The starting design is a 66-residue minibinder that lays two helices against a DUF306 domain-containing protein from Echinimonadaceae.

Target: MRLKLFVLASMWFVWGCASTSQDITAESGKVPSVEQLVHHHYNLEMVDGVKLSDMLGQPLEAGKRPDIEFQEGLRLAGIAGCNRFMGQGTLERGALSMAPGPSTRMACIGELAKVEQLVFTVLNEGALIRIKDQQLILLHQDHTLVYQLADYVY

Starting design: SEEELEAYRREYARQAWLEFLDQYRYLVKKAEEEGMSEEEFEEKRRKLLEKFREMQEEGKYVQPPQ

The predicted pose of the binder on its target:
């Protein structure tokens, strides 16, 4: 008899904390179409959860910021880290890749060199792609690149 | 050498990612051919990514062949 049960065992909430920011594509973004990408320009804002300006210790000049422009026919162009690049893109329902193409070959050092190597790896090997809140998100292995739509003047 | 071991493990992880992308592209093709629901597609995509992460974790400990 007695005292049945007044206390709900609401301690089962702890196992629900398995979701990580690395799964941004799971619930938060949409798979873009070619039409949503072409004629748009995106500036690199974050690498693996760290703002690019924080990685570099200062913001980059507007003409030197890493970026991606999606051109007609899904051709890609931009600055990988230090060097400009171009290449033919392919989009397969949330997977983006770029065939190797021409690039400039200036010396690239420090954190920008690491960023450049990662950007080329991500684009050439292929990445999962999502769009959320005017951000373009690329996932490659355990790396996440976040680009911000730059069609609007900054 | 330690550098050679690190390079081997990076290549292992790279190959695992490329295999994931090949399987993902095949899933996309099958989803289009069979009219797979969005829910089923996302479930299968998630499982493929989880398999990759398991391979990536295992790859931290792989050794080069003799």

All structures and outcomes here are a structural model's predictions, plausible but untested by experiment.

On binder helix 1, W17 rests against target L128, L139, H140 and Q141, while R14 and R25 form salt bridges with target E125 and E92. Binder Y24 and V28 gather around target R93, joined by E38 and F41 from helix 2. Farther along helix 2, F52 and R53 reach target Q141. Each candidate edits the best design so far and is compared with it, and only improvements carry forward.

What happens with F20→P and R53→I? The candidate ranks far worse and cannot be placed reliably. F20 had touched target L128, and R53 had hydrogen-bonded to the backbone of target Q141. Proline probably disrupts helix 1, though both edits may contribute.

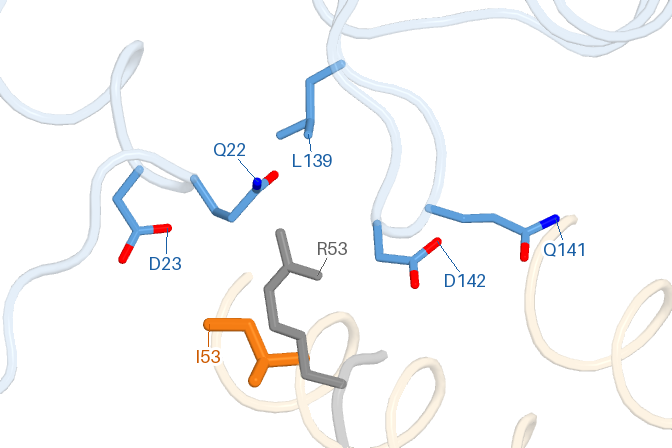
R53→I on the earlier pose near target L139 and Q141, with the old side chain gray, the new orange and target residues blue. The close-ups each come from a single predicted structure, whose polar contacts are dashed; the discussion ignores those that don't recur across predictions.

How about R25→K with F52→Y? This ranks better and becomes the best design so far. Lysine keeps the salt bridge to target E92, and tyrosine keeps a ring against target Q141. Such similar contacts leave the gain unexplained.

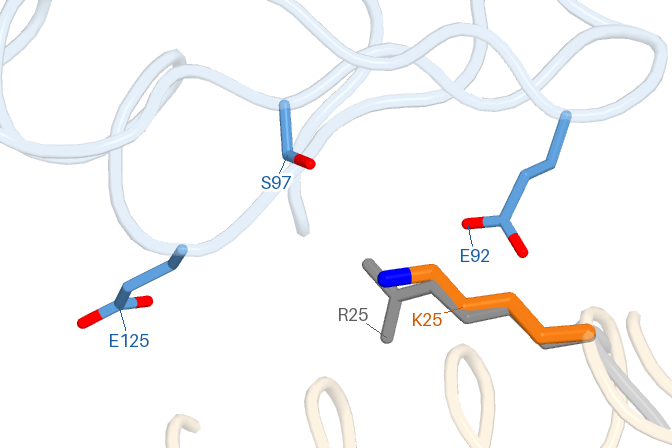
R25→K beside target E92 and S97.

What do L49→I and R53→L do? Computed binding goes up, and both edits carry forward. L49 had only grazed the target, and R53 by now had no steady partner. Both new side chains meet target I24, and L53 also reaches target S21. Binder W17 and F20 join in around I24, as does Y52, which leaves target Q141. A shared hydrophobic cluster plausibly explains the gain.

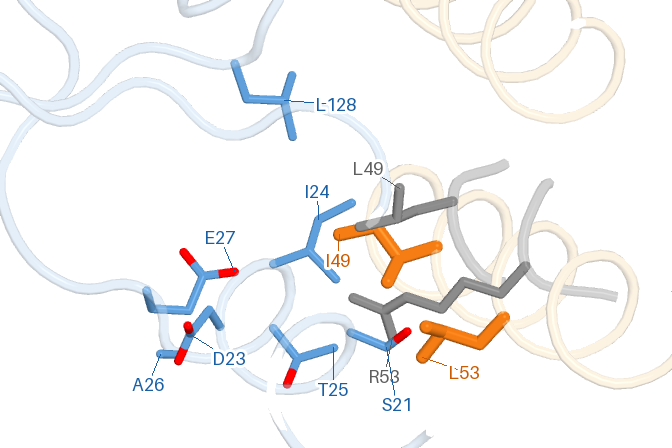
L49→I and R53→L near target S21, I24 and L128.

Where do K25→Q and L53→R lead? They give a far poorer predicted binder. Neutral glutamine gives up the salt bridge to target E92. Arginine hydrogen-bonds to the backbone of target Q141, but binder positions 17, 20 and 53 all lose target I24. The new bond apparently cannot repay these losses.

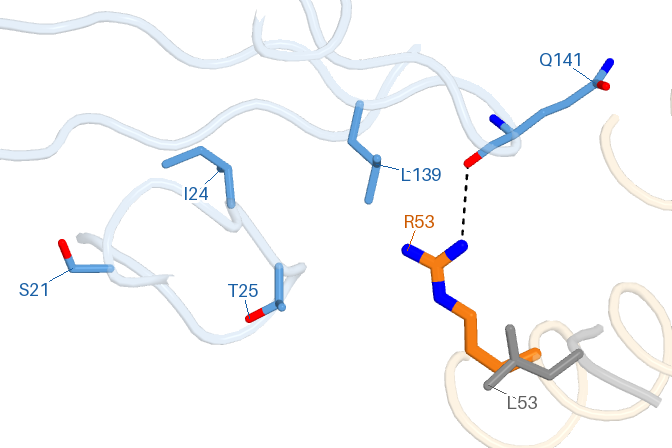
L53→R near target S21, I24 and Q141.

How does R14→K fare alongside E38→A? It ranks worse. Lysine preserves the salt bridge to target E125, whereas alanine cannot pair with target R93. That missing charge is the likelier cause, although the edits are not separated.

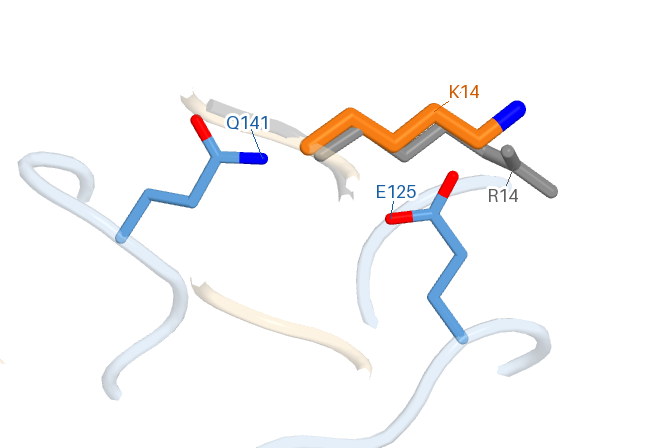
R14→K with target E125 and Q141.

What follows from K25→E and F41→I? Computed binding falls sharply, and no dependable pose emerges. Glutamate puts a negative charge where lysine had paired with target E92, suggesting repulsion. Isoleucine also removes the flat ring that lay against target R93.

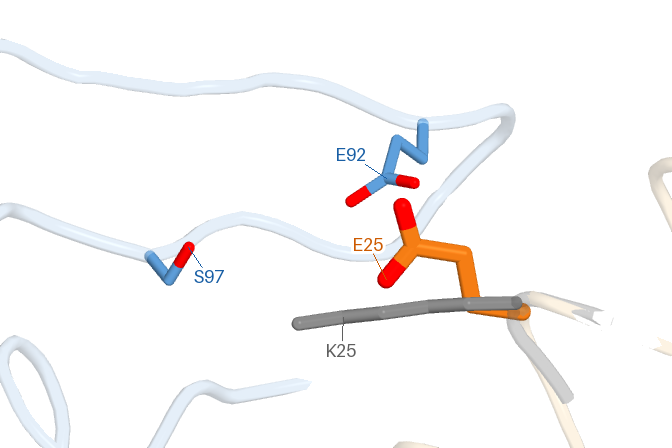
K25→E on the earlier pose, beside target E92 and S97.

And R45→M with Y52→V? The pair ranks far worse, leaving the binder's placement uncertain. R45 had been close to the like charge of target R130, but it also formed a salt bridge with target E27. Methionine cannot supply that bridge, and valine may be too short to replace tyrosine against target I24.

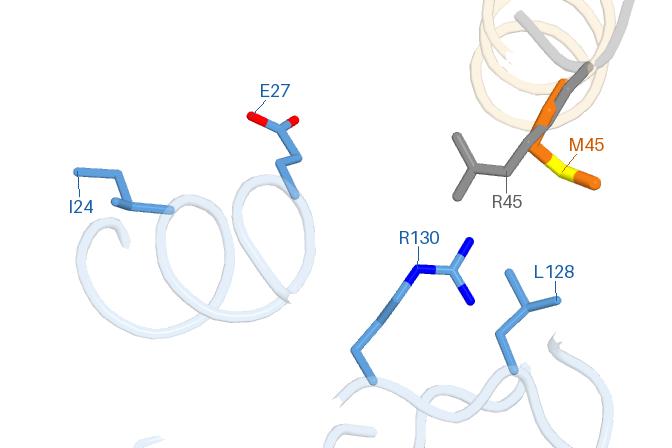
R45→M near target E27, L128 and R130.

What comes of V28→D and F41→E? They are predicted to weaken binding greatly, with no trustworthy pose. Both original residues lay against target R93. Acids might seem natural partners for arginine, but its long side chain also offers a packing surface, which these short, strongly hydrated groups probably cover poorly.

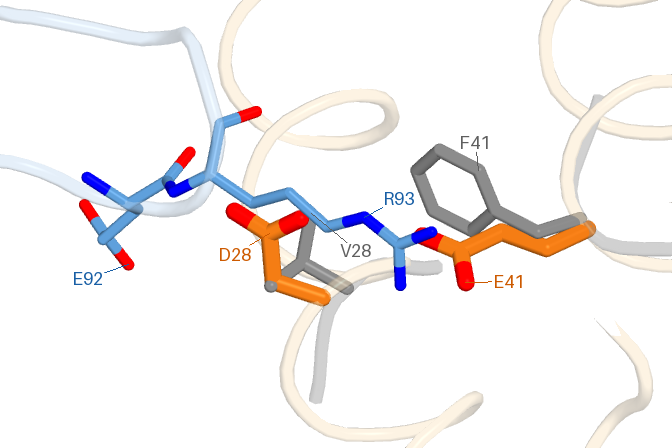
V28→D and F41→E on the earlier pose, near target E92 and R93.

Which way do R14→H and Q56→S move things? Computed binding goes down. Histidine trades the salt bridge with target E125 for a hydrogen bond, while serine loses only glancing contacts. Binder K25 also loses its bridge to target E92, and W17 its bond to the backbone of target G126, so the cost may be spread along helix 1.

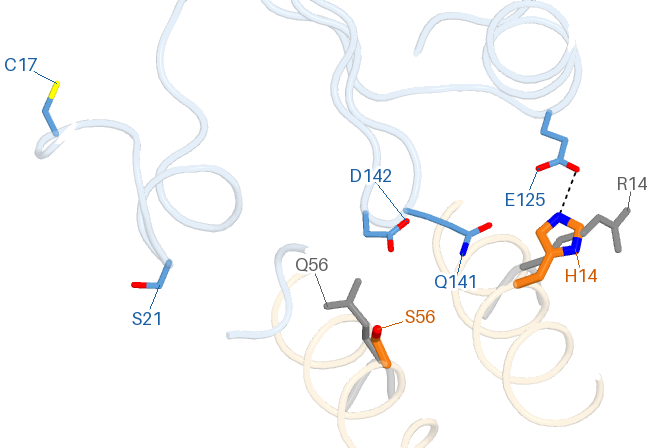
R14→H and Q56→S with target S21, E125 and Q141.

What should we expect from L21→K and A31→V? The candidate ranks far worse. Leucine had sat against target G126, whereas lysine merely brushes target E125. Valine gains contact with target R93, but the binder shifts, and W17 loses target I24 and its backbone hydrogen bond. A charge may be unwelcome in leucine's close-fitting site.

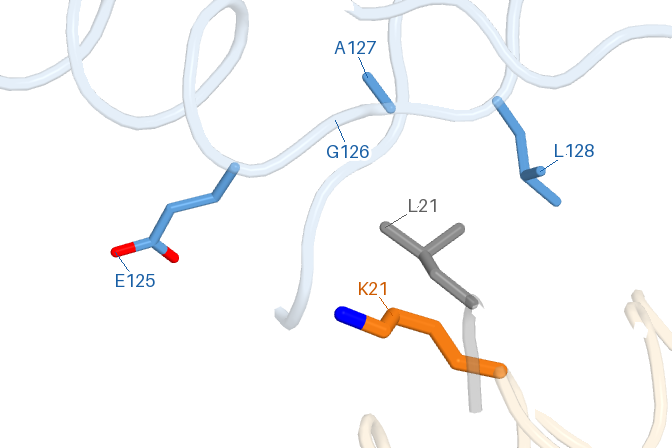
L21→K beside target E125, G126 and L128.

How do W17→N and I49→F turn out? This is a much poorer predicted binder, without a reliable pose. Asparagine is far too small to span target I24, L139, H140 and Q141 as tryptophan does. Phenylalanine may also crowd the spot where isoleucine meets target I24.

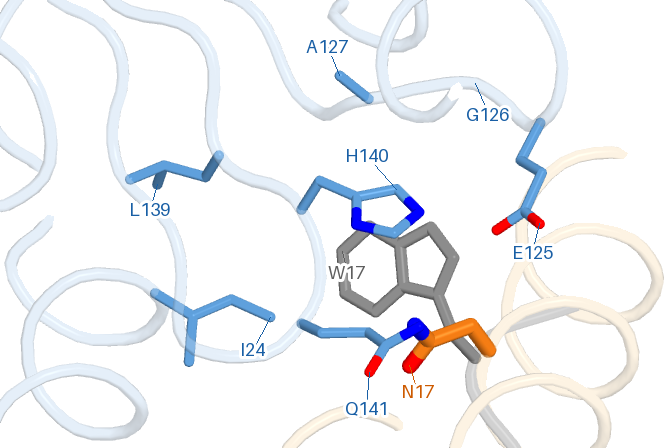
W17→N on the earlier pose, among target I24, G126, L139, H140 and Q141.

What about F41→Y and E42→P? Computed binding stays about level, and neither edit is kept. The ring at 41 leaves target R93 and just grazes target E27, while position 42 has no steady partner before or after. Binder Y24 swaps its hydrogen bond from the backbone of target R93 to target R130, and binder L21 gains target L128. These exchanges may balance out, despite proline's usual cost in a helix.

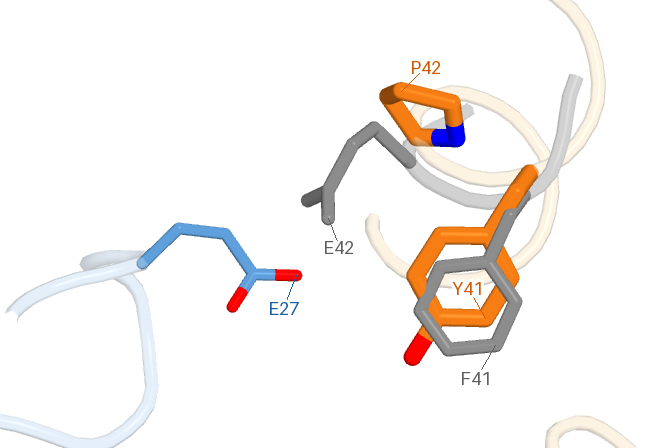
F41→Y and E42→P near target E27, with the old binder laid onto the new pose.

Where do K25→Y and L53→Q leave the design? It ranks far worse. Tyrosine touches target E92 but cannot form a salt bridge, and glutamine loses leucine's contacts with target S21 and I24. The binder shifts, and its W17 and F20 again leave target I24, suggesting that L53 helps hold that cluster together.

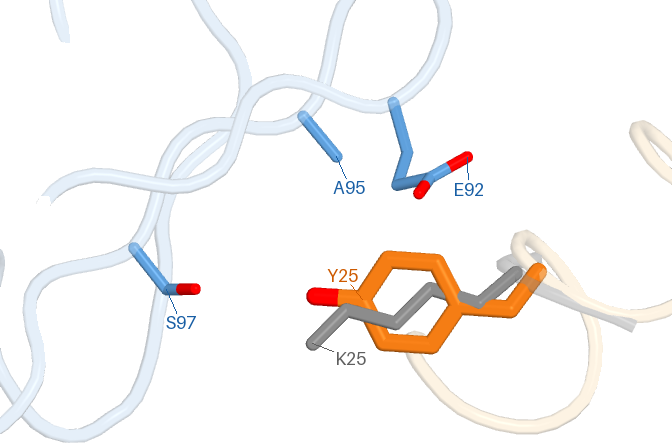
K25→Y beside target E92, A95 and S97.

What is the effect of W17→F with Q56→M? Predicted binding weakens greatly. Phenylalanine retains target H140 and Q141 but loses target I24 and L139, and it has no ring NH to donate to target G126. Methionine finds no steady partner, and the pose shifts.

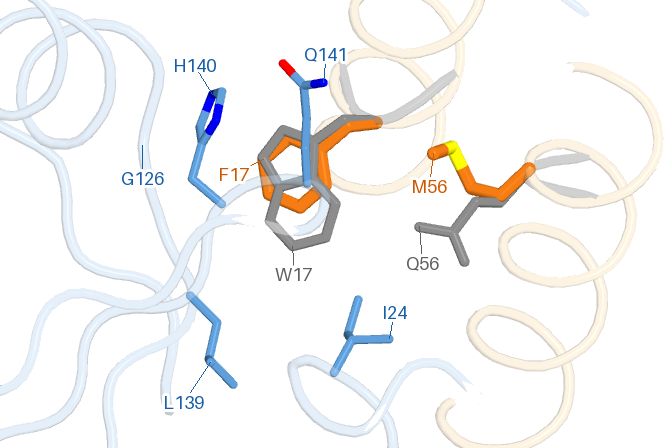
W17→F and Q56→M near target G126, H140 and Q141, with the old binder laid onto the new pose.

How does R14→K do with W17→I? The candidate ranks far worse and has no convincing placement. Lysine at 14 was able to bridge to target E125 earlier, so suspicion falls on isoleucine, which offers neither tryptophan's broad face nor its hydrogen bond.

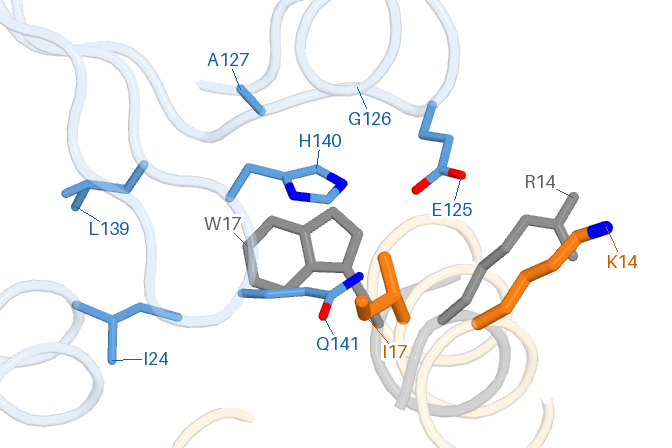
R14→K and W17→I on the earlier pose, near target E125, G126 and L139.

And if W17→F comes with K60→H? Computed binding drops. Phenylalanine again keeps only target H140 and Q141, and binder F20 loses target I24. Position 60 has no steady target contact either way, which points to the missing tryptophan. The contacts do not clearly explain why this loss is milder than with Q56→M.

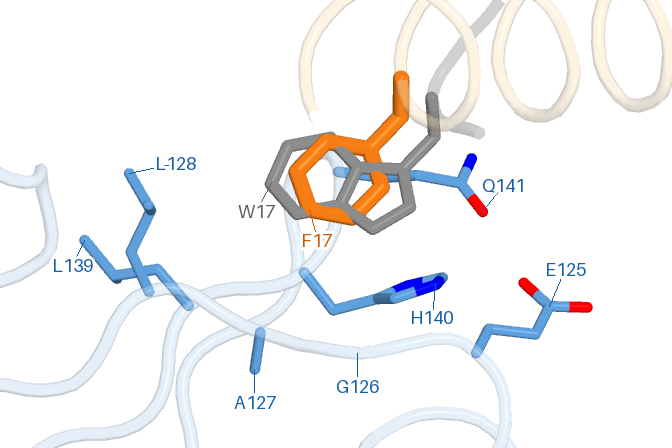
W17→F among target G126, L139, H140 and Q141.

What do R14→N and V28→E bring? The result is a far poorer predicted binder whose pose is unresolved. Short, neutral asparagine cannot replace the salt bridge to target E125. Glutamate replaces a nonpolar contact with target R93 and may be repelled by neighbouring target E92.

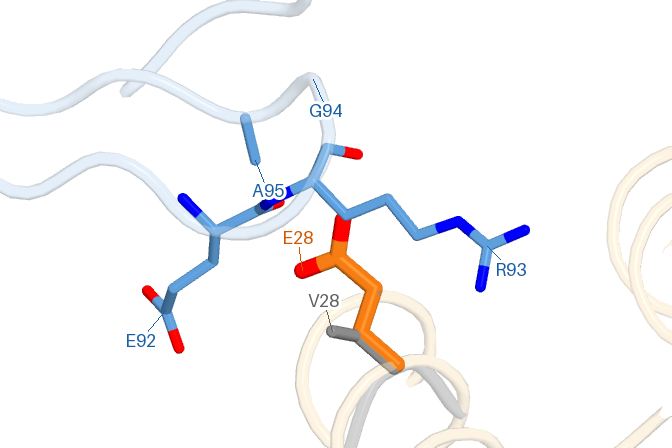
V28→E on the earlier pose, beside target E92 and R93.

How do E38→T and R45→N compare? They rank far worse. The salt bridges to target R93 and E27 both disappear, the binder shifts, and its W17 and F20 come away from target I24. These charged pairs may therefore help position the whole binder.

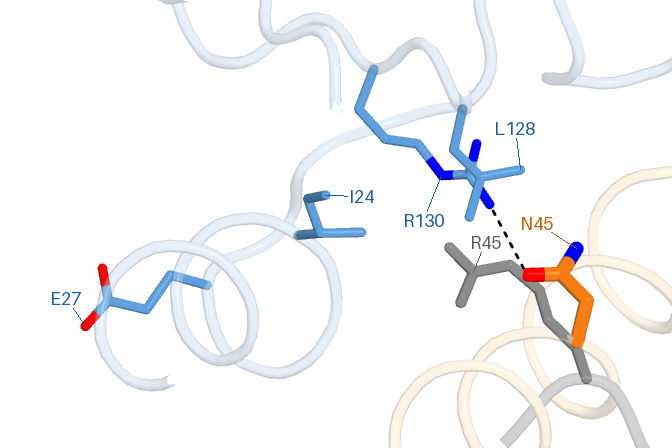
R45→N near target E27, L128 and R130.

The best design overall carries R25→K, L49→I, F52→Y and R53→L. It ranks better than the start, and its interface is predicted with confidence.

Final design: SEEELEAYRREYARQAWLEFLDQYKYLVKKAEEEGMSEEEFEEKRRKLIEKYLEMQEEGKYVQPPQ

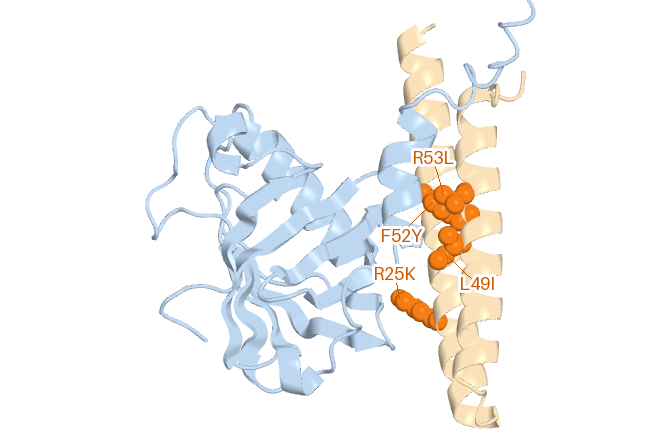
The final complex, with the target pale blue, the binder pale orange and side chains that differ from the start as orange spheres.

What, then, does this target want? The predictions favor tryptophan at binder position 17, for its broad ring and its hydrogen bond to the backbone of target G126. They favor hydrophobic and aromatic side chains around target I24, supplied by binder F20, I49, Y52 and L53, along with a nonpolar L21 against target G126. Around target R93 they favor binder Y24, a nonpolar V28 and an aromatic ring at 41.

Complementary charges complete the interface: binder R14, K25 and R45 face target E125, E92 and E27, and binder E38 faces target R93. Because the edits come in pairs, each position's share remains an inference. Still, the predictions argue against shrinking W17, removing or reversing those charges, putting proline at 20, or placing polar or charged side chains at binder positions 21, 28 and 53.